User: The target is a YgiT-type zinc finger domain-containing protein: MLCMECGSTAEKGFTTDVTDLGNCLVIVRNVPCYKCTECNEIIYTADVVEHLEKIVESAKKMMQEISIIDYSKVAA

The starting binder is an antibody Fv: VH: QVQLVQSGAEVKKPGASVKVSCKASGYTFTGDLMNWMRQAPGQGLEWMGWIYPLSGFATYADKFQGRVTFTLDTSISTAYMELSRLRSDDTAVYYCARIDLKSPDLPLALDIWGQGTLVTVSS VL: DVVMTQSPLSLPVTLGQPASISCRSSQSLLDSYGIDDLHWYLQKPGQSPQLLIYLISNRFSGVPDRFSGSGSGTDFTLKISRVEAEDVGVYYCMQNFGGVITFGQGTKLEIK

Here is the predicted structure of the unmutated complex.
């Protein structure tokens, strides 16, 4: 995959995604991504973005100040 | 090489406030959670809360809600903990420690600790 | 808040003998996403705490293999197969379920 920031190769990896919703923080571990080998930018595929958004929306409904969720263990 | 270096010991009177600093080096300060704990003499560890430096989102333990404030100066990779309306039972060693959010297979544990800051509250 | 209860609170051990420390949570640390938020720390005399075991059973970098962790749900155990002099200190379990961190009371390990 090519990095949109610098055009270098991005390699498959995993990262932690943190979303601050103002009244709560949602921490999603082990999110599949590509990491740019030159500038270290994190790139998600469209399918991952969609799944991540659903995870964050579900966490918001749980009324917790913080949620820590493993991406790999949530059904798509 | 990852380090958290805290400010020096302080002596305060009851009713005063104290502000302890925690300077981070060797990692991206804004990418990890910064936690604060304390330990009264001869006692166990007590968590005070954490702050996410990228957004400033902070959570405080119920016991300290209303008396503790976490602040940041991201330009110098430094977190601050301010405890107000000090009492003699606030005498403790105060620690900062991080939770690394960037690593694959994230431990979600306090992996790097500051050296501690003794705060003594006495009349 | 989740209450973490350690047993024993004082643990005198003969050098070279095994040691076992129990930690029990007031509610299950296992959630529907399968995350077990239980960690162990050692605070040696005069030092800051240091991470020993993370996520129940994973040794942190540089931790000798004589340390092992196990458990699930509400009951967790730290074991030292052969206690050495450098193992003296206070051991804490910690949980961060729901983003609120609590520690056990500590177990003081001493050489008798």
């Amino acid at each position: 995959m090519l990095c949109m920031e610098c055009g270098s190769t991005a390699e498959k990896g995993f990262t932690t995604d943190v979303t601050d919703l103002g009244n709560c923080l949602v921490i999603v571990r082990n999110v599949p991504c590509y990491k740019c080998t030159e500038c270290n930018e994190i790139i998600y595929t469209a399918d991952v973005v969609e799944h991540l958004e659903k995870i964050v929306e579900s966490a918001k409904k749980m009324m917790q100040e913080i949620s820590i969720i493993d991406y790999s263990k949530v059904a798509a | 090489q990852v380090q958290l270096v805290q400010s020096g010991a302080e002596v305060k009177k009851p009713g005063a406030s104290v502000k302890v600093s925690c300077k981070a080096s060797g990692y991206t300060f804004t990418g990890d959670l910064m936690n604060w704990m304390r330990q009264a003499p001869g006692q166990g560890l007590e968590w005070m809360g954490w702050i996410y430096p990228l957004s400033g989102f902070a959570t405080y333990a119920d016991k300290f809600q209303g008396r503790v404030t976490f602040t940041l100066d991201t330009s110098i990779s430094t977190a601050y903990m301010e405890l107000s309306r000090l009492r003699s039972d606030d005498t403790a060693v105060y620690y900062c420690a991080r939770i690394d959010l960037k690593s694959p297979d994230l431990p979600l544990a306090l992996d790097i600790w500051g050296q501690g800051t003794l705060v003594t509250v006495s009349s | 808040d989740v209450v973490m209860t350690q047993s024993p609170l004082s643990l005198p051990v003969t050098l070279g003998q095994p040691a076992s420390i129990s930690c029990r949570s007031s509610q299950s640390l296992l959630d529907s996403y399968g995350i077990d938020d239980l960690h162990w720390y050692l605070q040696k005399p005069g030092q800051s705490p240091q991470l020993l075991i993370y996520l129940i059973s994973n040794r942190f970098s540089g931790v000798p293999d004589r340390f092992s962790g196990s458990g699930s749900g509400t009951d967790f155990t730290l074991k030292i197969s052969r206690v050495e002099a450098e193992d003296v200190g206070v051991y804490y379990c910690m949980q961060n379920f729901g983003g609120v961190i609590t520690f056990g009371q500590g177990t003081k390990l001493e050489i008798k």

Where do they meet?

Model: The structures and binding outcomes here all come from a model's predictions, and none is an experimental measurement. Numbering runs sequentially along each chain.

The antibody sits on target strands and neighboring loops. Heavy-chain Trp50, Tyr52, Phe57 and Leu108 cover a hydrophobic patch formed by target Val18, Leu25, Ile66 and Ile68, while heavy-chain Ser55 hydrogen-bonds to target Asp20. The first light-chain binding loop lies against target Ile69, Asp70, Lys73 and Val74. This design is the initial template, meaning the best so far, against which a mutant is judged.

User: What does light-chain Asp37Tyr + Val100Arg do?

Model: Neither original residue touches the target consistently. The mutant is a predicted gain and becomes the template. Light-chain Tyr37 rests on target Ile68, and light-chain Arg100 forms a salt bridge with target Glu65. Hydrophobic cover and charge pairing plausibly both help, though their shares are unknown.

Nearby, heavy-chain Thr59 meets target Glu65, and light-chain Gly98 hydrogen-bonds to target Ile66, backbone to backbone. Light-chain Tyr33 trades target Val74 for Lys73, which loses its hydrogen bond to light-chain Gly34.

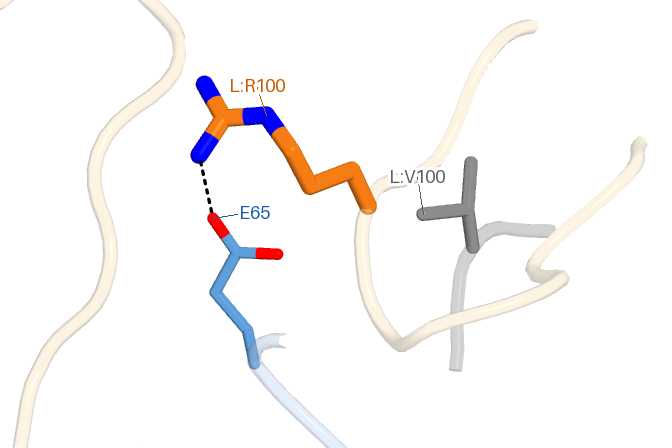
Light-chain Val100Arg beside target Glu65, with the old side chain gray, the new one orange and the target blue. Only one of the repeated predictions is pictured each time, with dashes for its possible hydrogen bonds; the text follows the consensus of the predictions, so the two can differ.

User: And heavy-chain Thr59Glu + Asp105Asn + Leu108Pro with light-chain Tyr37Phe?

Model: Heavy-chain Thr59 touches target Glu65, and heavy-chain Asp105 has a backbone hydrogen bond with target Arg29. The other two lie against target Ile68. Computed binding goes down sharply, leaving no reliable structure to inspect. The new glutamate may repel target Glu65, and proline may distort its loop.

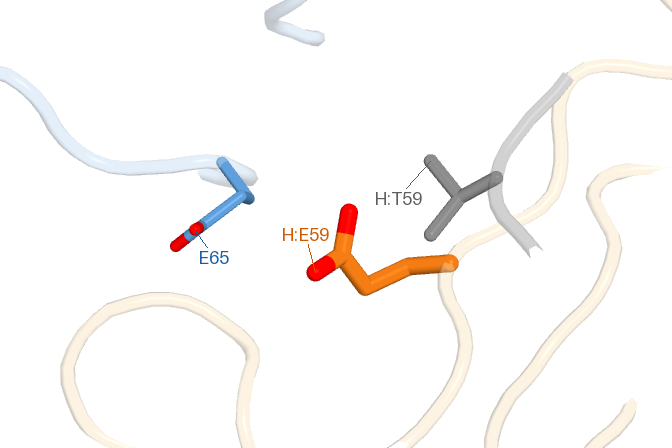
Heavy-chain Thr59Glu next to target Glu65.

User: What about heavy-chain Trp50Tyr + Tyr52Ile + Phe57Trp?

Model: All three original rings meet target Leu25. In order, they also reach target Ile66, Val18, and Asp20 with the Gly22 to Cys24 loop. This mutant is expected to be a far weaker binder, and its placement is uncertain. The replacements remain largely hydrophobic, which suggests that shape matters here too.

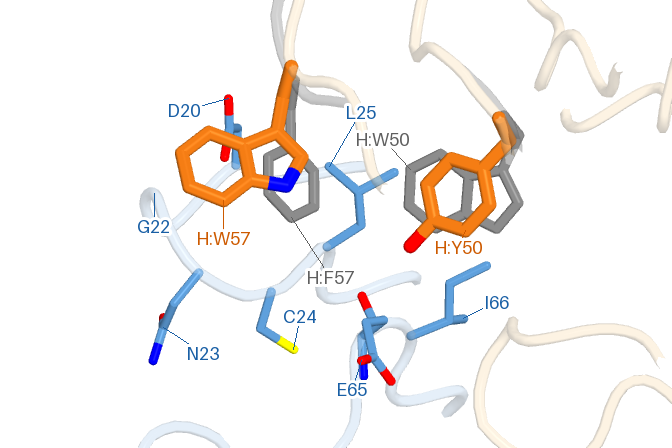
Heavy-chain Trp50Tyr + Phe57Trp among target residues including Asp20, Leu25 and Ile66.

User: How does heavy-chain Tyr52Asp + Leu101Asn + Leu108Glu with light-chain Phe97Ser fare?

Model: In the template, the heavy-chain trio covers target Val18, Leu25, Ile27 and Ile68, while light-chain Phe97 grazes target Gln64. The result is a large predicted loss, with no dependable contacts. Charged and polar groups probably pay heavily for shedding water against this nonpolar surface.

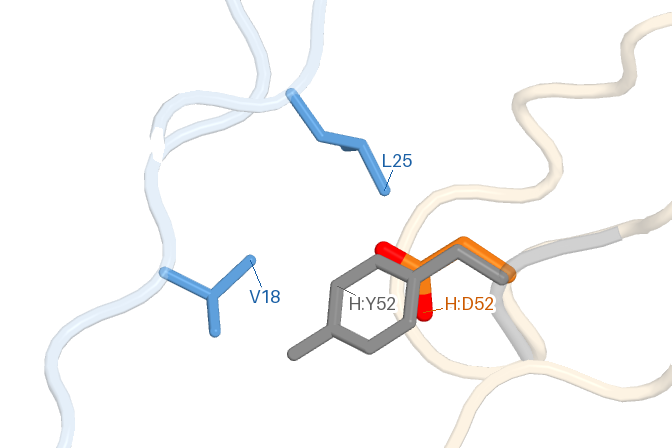
Heavy-chain Tyr52Asp with target Val18 and Leu25.

User: What happens with heavy-chain Ser55Arg + Phe57Tyr?

Model: The serine hydrogen-bonds to target Asp20, and the phenylalanine lies along target Asp20 and Gly22 through Leu25. Computed binding falls steeply, and the model cannot settle on a complex. Arginine could pair with an aspartate in principle, but may be too long for this spot. The added tyrosine hydroxyl could also be responsible.

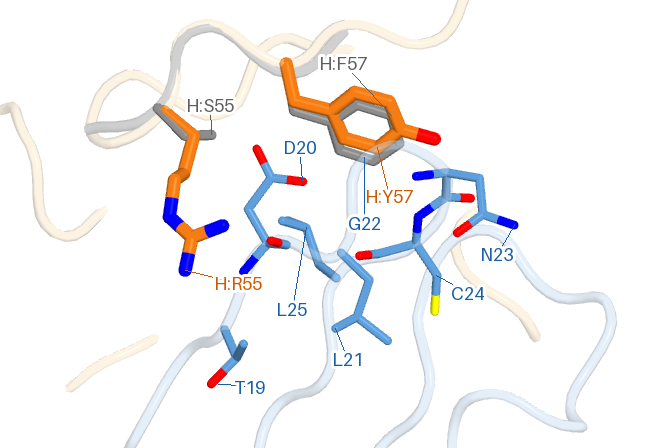
Heavy-chain Ser55Arg + Phe57Tyr along target Thr19 through Leu25.

User: And heavy-chain Tyr52Lys with light-chain Tyr37Phe?

Model: The heavy-chain tyrosine covers target Val18 and Leu25, and the light-chain one covers target Ile68. A much weaker binder is expected, with no trustworthy arrangement. Putting a charge on the hydrophobic patch seems a likelier cause than removing a hydroxyl, but neither change is tested alone.

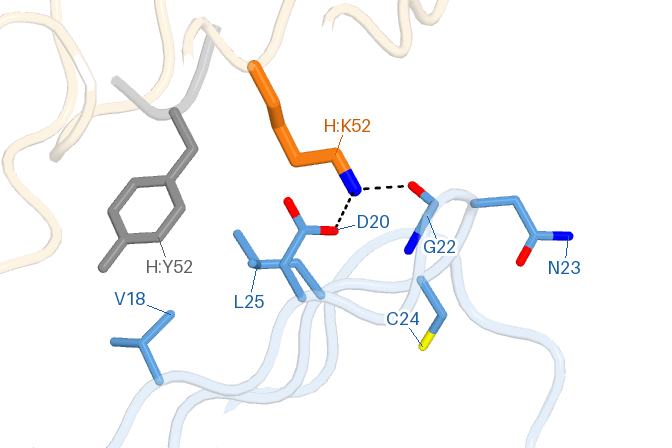
Heavy-chain Tyr52Lys near target Val18, Asp20 and Leu25.

User: What of heavy-chain Leu33Asn with light-chain Tyr37Phe + Gly99Phe?

Model: Heavy-chain Leu33 brushes target Leu25 and Ile66. Light-chain Tyr37 rests on target Ile68, and light-chain Gly99 just reaches target Ile66. The predicted loss is large, and the new contacts are unclear. There may be no room for a ring in place of glycine, and asparagine may suit the nonpolar surroundings poorly.

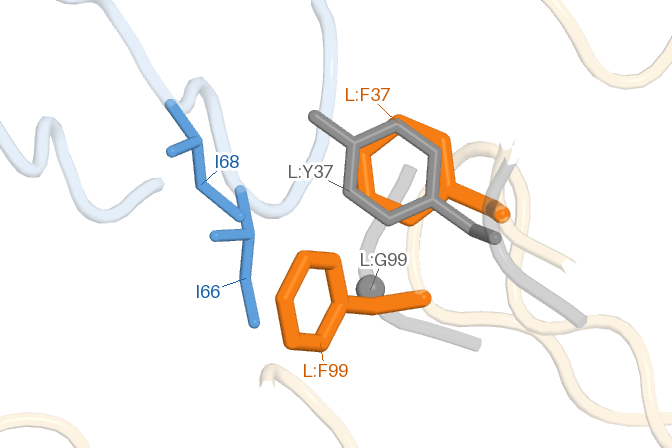
Light-chain Tyr37Phe + Gly99Phe with target Ile66 and Ile68.

User: How about heavy-chain Leu106Asp with light-chain Gly99Ala + Arg100Ser?

Model: Heavy-chain Leu106 leans on target Arg29, light-chain Gly99 skims target Ile66, and light-chain Arg100 pairs with target Glu65. Computed binding goes far down, and no convincing complex emerges. Giving up the salt bridge is a plausible cost, and offering target Arg29 an aspartate does not rescue the combination.

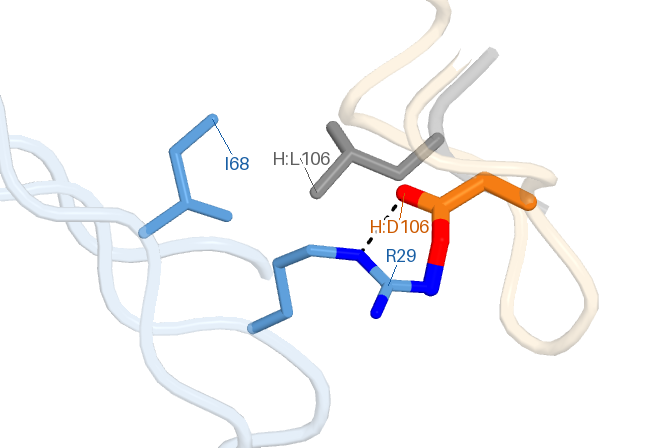
Heavy-chain Leu106Asp beside target Arg29 and Ile68.

User: What does heavy-chain Ser55Asn + Pro104Ala give?

Model: The serine hydrogen-bonds to target Asp20, while the proline has only slight contact with target Arg29. This is a large predicted loss, with the binding geometry unresolved. Asparagine may fit less well than a short hydroxyl side chain, or the loop may loosen without proline. The contacts cannot decide between these.

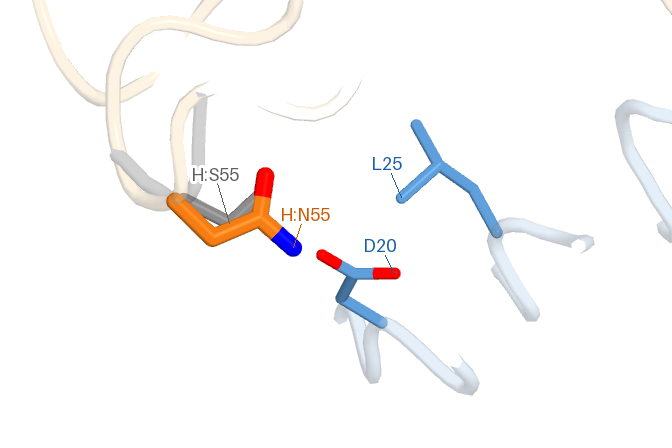
Heavy-chain Ser55Asn with target Asp20 and Leu25.

User: And heavy-chain Tyr52Thr with light-chain Gly98His?

Model: The tyrosine sits on target Val18 and Leu25, and the glycine's backbone hydrogen-bonds to the backbone of target Glu65 and Ile66. The mutant is expected to bind far more weakly and cannot be placed reliably. Threonine probably lacks the ring's reach, while histidine could obstruct the close approach of the backbones.

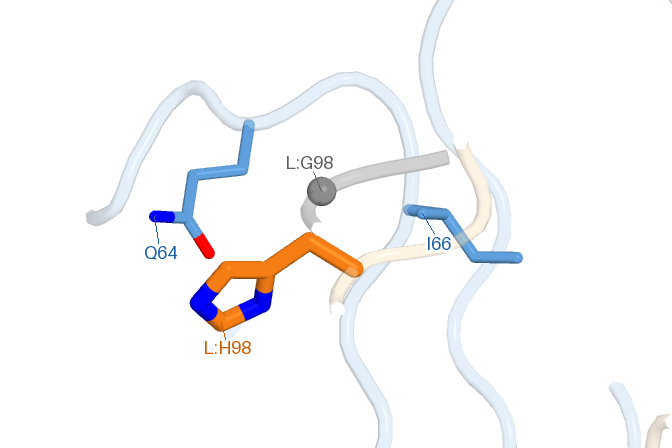
Light-chain Gly98His near target Gln64 and Ile66.

User: What comes of heavy-chain Leu33Asp + Tyr52Asn + Phe57Glu + Pro104Gly?

Model: The first three gather around target Leu25, the leucine only loosely, and the phenylalanine also meets target Asp20. The proline grazes target Arg29. Computed binding drops greatly, with no clear docking arrangement. Likely reasons are the loss of hydrophobic cover and the addition of negative charge near target Asp20.

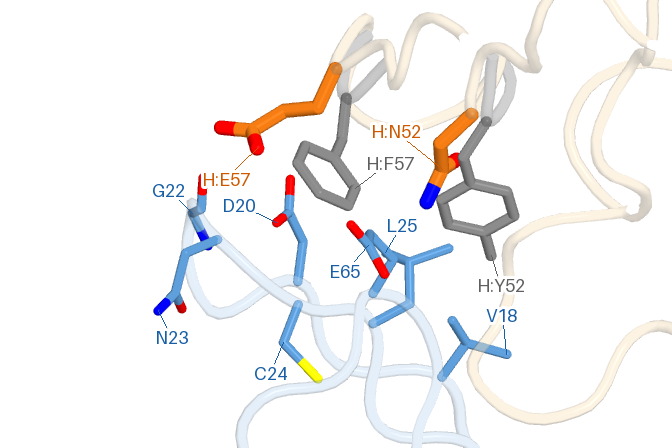
Heavy-chain Tyr52Asn + Phe57Glu among target residues including Val18, Asp20 and Leu25.

User: What about heavy-chain Phe57Met + Pro107Ile with light-chain Ile56Ala?

Model: Only the phenylalanine has steady contacts, with target Asp20 and Gly22 through Leu25. Computed binding goes up, and all three changes enter the template. Methionine touches the same residues, and the other two positions still make no lasting contact. A flexible nonpolar chain may follow the target loop better, but the contacts do not explain the gain or single out a change.

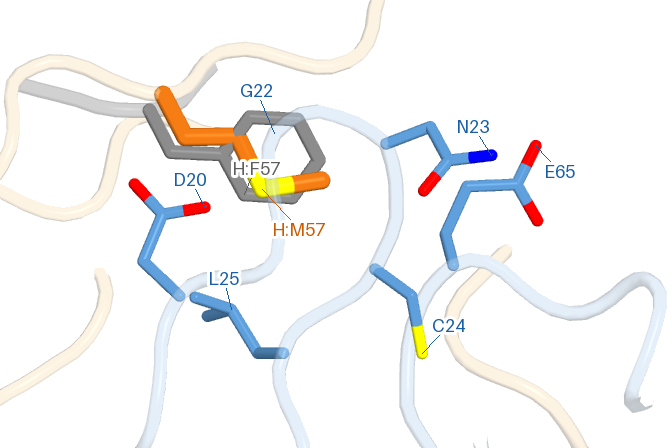
Heavy-chain Phe57Met with target Asp20, Gly22 through Leu25, and Glu65.

User: How does heavy-chain Leu108Val with light-chain Tyr33Leu do?

Model: Heavy-chain Leu108 rests on target Ile68. Light-chain Tyr33 lies against target Ile69, Asp70 and Lys73 and hydrogen-bonds to that aspartate's backbone. A weaker binder is expected. The shorter valine hardly reaches target Ile68, and the new leucine keeps the tyrosine's neighbors but loses its hydrogen bond. Either difference could account for the decline.

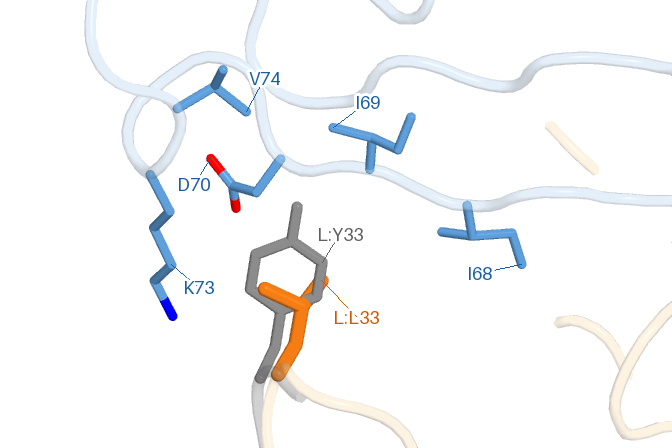
Light-chain Tyr33Leu beside target Ile69, Asp70 and Lys73.

User: And heavy-chain Ser55Thr + Pro104Ile with light-chain Leu29Val + Asn96Ser?

Model: In the current template only heavy-chain Ser55 among these has a steady partner, target Asp20. The mutant brings a predicted gain and becomes the template. Threonine keeps the hydrogen bond, the isoleucine brushes target Arg29, and the light-chain pair makes no regular contact.

Heavy-chain Leu106 also picks up target Ile27 and Ile68, and heavy-chain Leu108 adds target Ile66. That wider hydrophobic packing may be the benefit, though no single change can claim it. Proline is evidently dispensable at heavy-chain 104 in this setting.

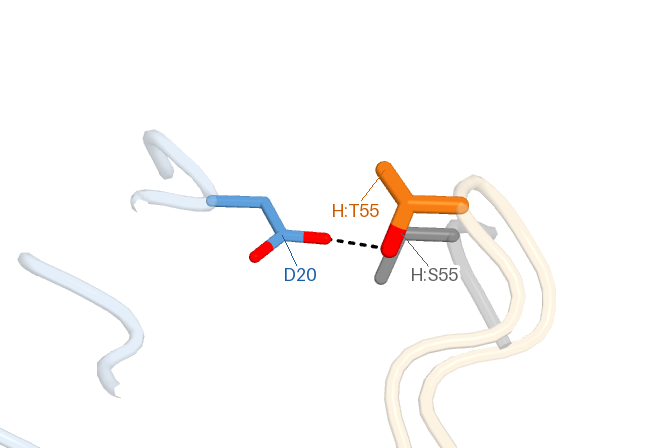
Heavy-chain Ser55Thr next to target Asp20.

User: What happens with heavy-chain Leu54Lys + Lys102Tyr + Leu106Val?

Model: The first two have no consistent contact, while heavy-chain Leu106 meets target Ile27, Arg29 and Ile68. Computed binding is about level, so the template stays. Valine keeps those partners, tyrosine reaches target Val18, and heavy-chain Asp105 forms a salt bridge with target Arg29. The contacts do not reveal why these additions bring no net benefit.

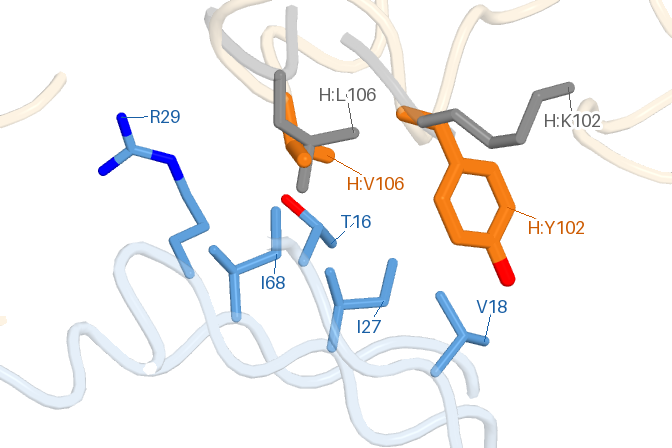
Heavy-chain Lys102Tyr + Leu106Val with target Thr16, Val18, Ile27, Arg29 and Ile68.

User: What of heavy-chain Met57Asp with light-chain Phe97Ile + Arg100Gln?

Model: The methionine lines target Asp20 and Gly22 through Leu25, the phenylalanine skims target Gln64, and the arginine pairs with target Glu65. This one is a predicted loss. The new aspartate gives up the loop contacts and sits close to target Asp20, which probably repels it. Glutamine replaces the salt bridge with a hydrogen bond, and isoleucine finds no steady partner. Heavy-chain Leu33 and Tyr52 gain contact with target Leu25 and Asp20 respectively, apparently too little to compensate.

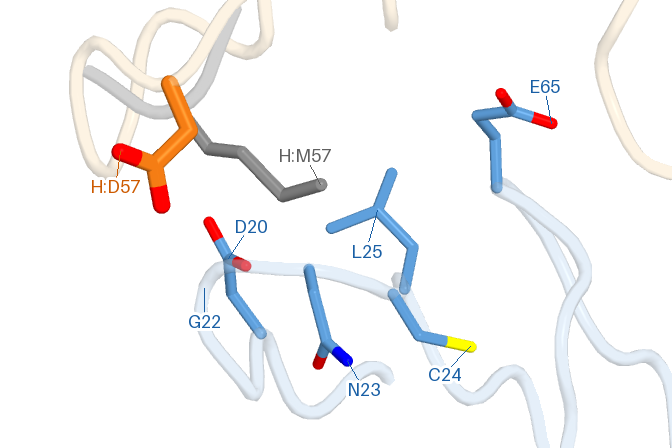
Heavy-chain Met57Asp near target Asp20 and Gly22 through Leu25.

User: How about heavy-chain Thr55Arg + Met57Asn with light-chain Gly99Ile?

Model: The threonine hydrogen-bonds to target Asp20, the methionine covers the adjoining target loop, and the glycine lightly touches target Ile66. The mutant is expected to be a much weaker binder, with its position on the target in doubt. Crowding at two small positions and reduced nonpolar cover are both plausible causes.

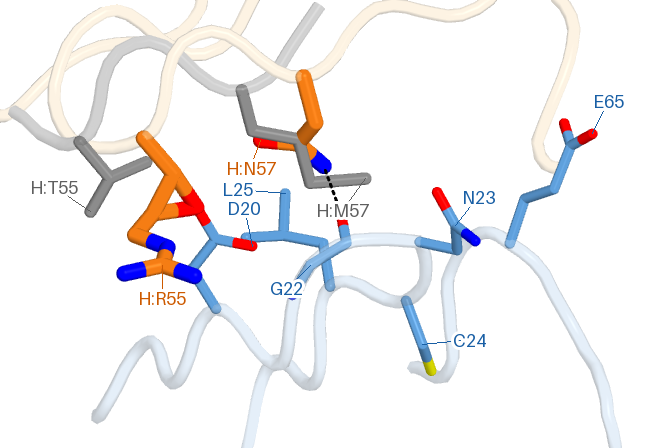
Heavy-chain Thr55Arg + Met57Asn among target residues including Asp20, Leu25 and Glu65.

User: What does heavy-chain Gly31Asn + Asp32Ser + Pro53Ala do?

Model: None of the three is in steady contact with the target. Computed binding goes up, making this mutant the template. The replacements form no steady contacts either, so any explanation is indirect, perhaps a shift in loop shape or the removal of a negative charge.

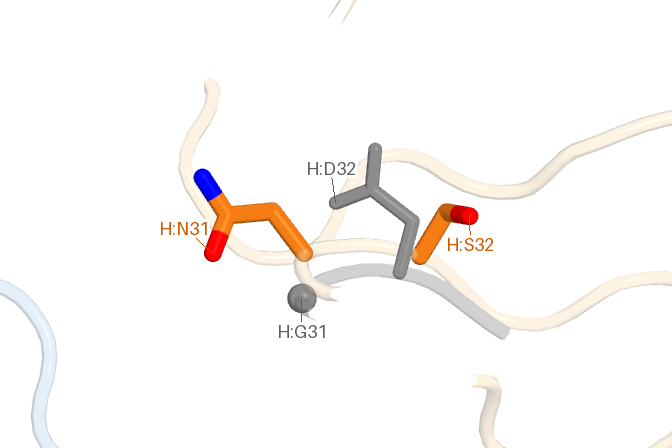
Heavy-chain Gly31Asn + Asp32Ser, with no target residue near enough to show.

User: Which design is best overall?

Model: It is that latest template: VH: QVQLVQSGAEVKKPGASVKVSCKASGYTFTNSLMNWMRQAPGQGLEWMGWIYALTGMATYADKFQGRVTFTLDTSISTAYMELSRLRSDDTAVYYCARIDLKSIDLILALDIWGQGTLVTVSS VL: DVVMTQSPLSLPVTLGQPASISCRSSQSVLDSYGIDYLHWYLQKPGQSPQLLIYLASNRFSGVPDRFSGSGSGTDFTLKISRVEAEDVGVYYCMQSFGGRITFGQGTKLEIK

It is expected to be a far stronger binder than the starting antibody, and its interface is modelled with confidence. It carries heavy-chain Gly31Asn + Asp32Ser + Pro53Ala + Ser55Thr + Phe57Met + Pro104Ile + Pro107Ile and light-chain Leu29Val + Asp37Tyr + Ile56Ala + Asn96Ser + Val100Arg.

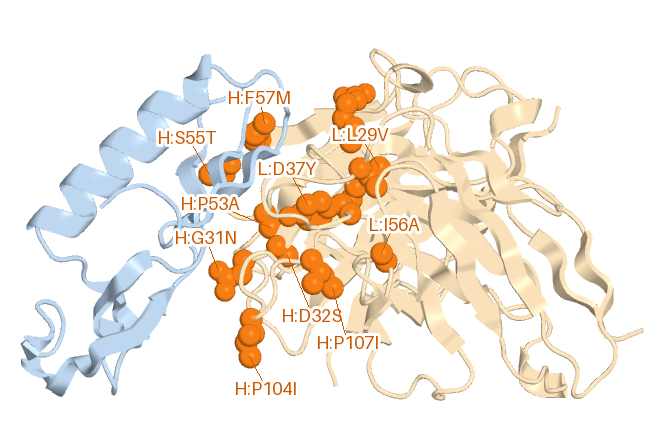
The final complex, with the target pale blue, the binder pale orange and side chains that differ from the start as orange spheres.

User: What does this target want from a binder?

Model: The predictions favor well-fitted hydrophobic cover over target Val18, Leu25, Ile66 and Ile68. It comes from aromatic rings at heavy-chain 50 and 52 and light-chain 37, leucines at heavy-chain 101 and 108, and methionine or phenylalanine at heavy-chain 57.

Around that patch, they favor specific polar partners: serine or threonine at heavy-chain 55 for target Asp20, arginine at light-chain 100 for target Glu65, and tyrosine at light-chain 33 for the backbone of target Asp70. Glycines appear to suit light-chain 98 and 99, where the two backbones draw close. In the final model, heavy-chain Lys102 and Ile104 add backbone-involving hydrogen bonds with target Thr16 and Arg29.

The predictions argue against charged or small polar residues on the hydrophobic patch, acids near target Asp20 or Glu65, and extra bulk at the small positions. Every mutant combines several changes, so each preference for a single position remains an inference.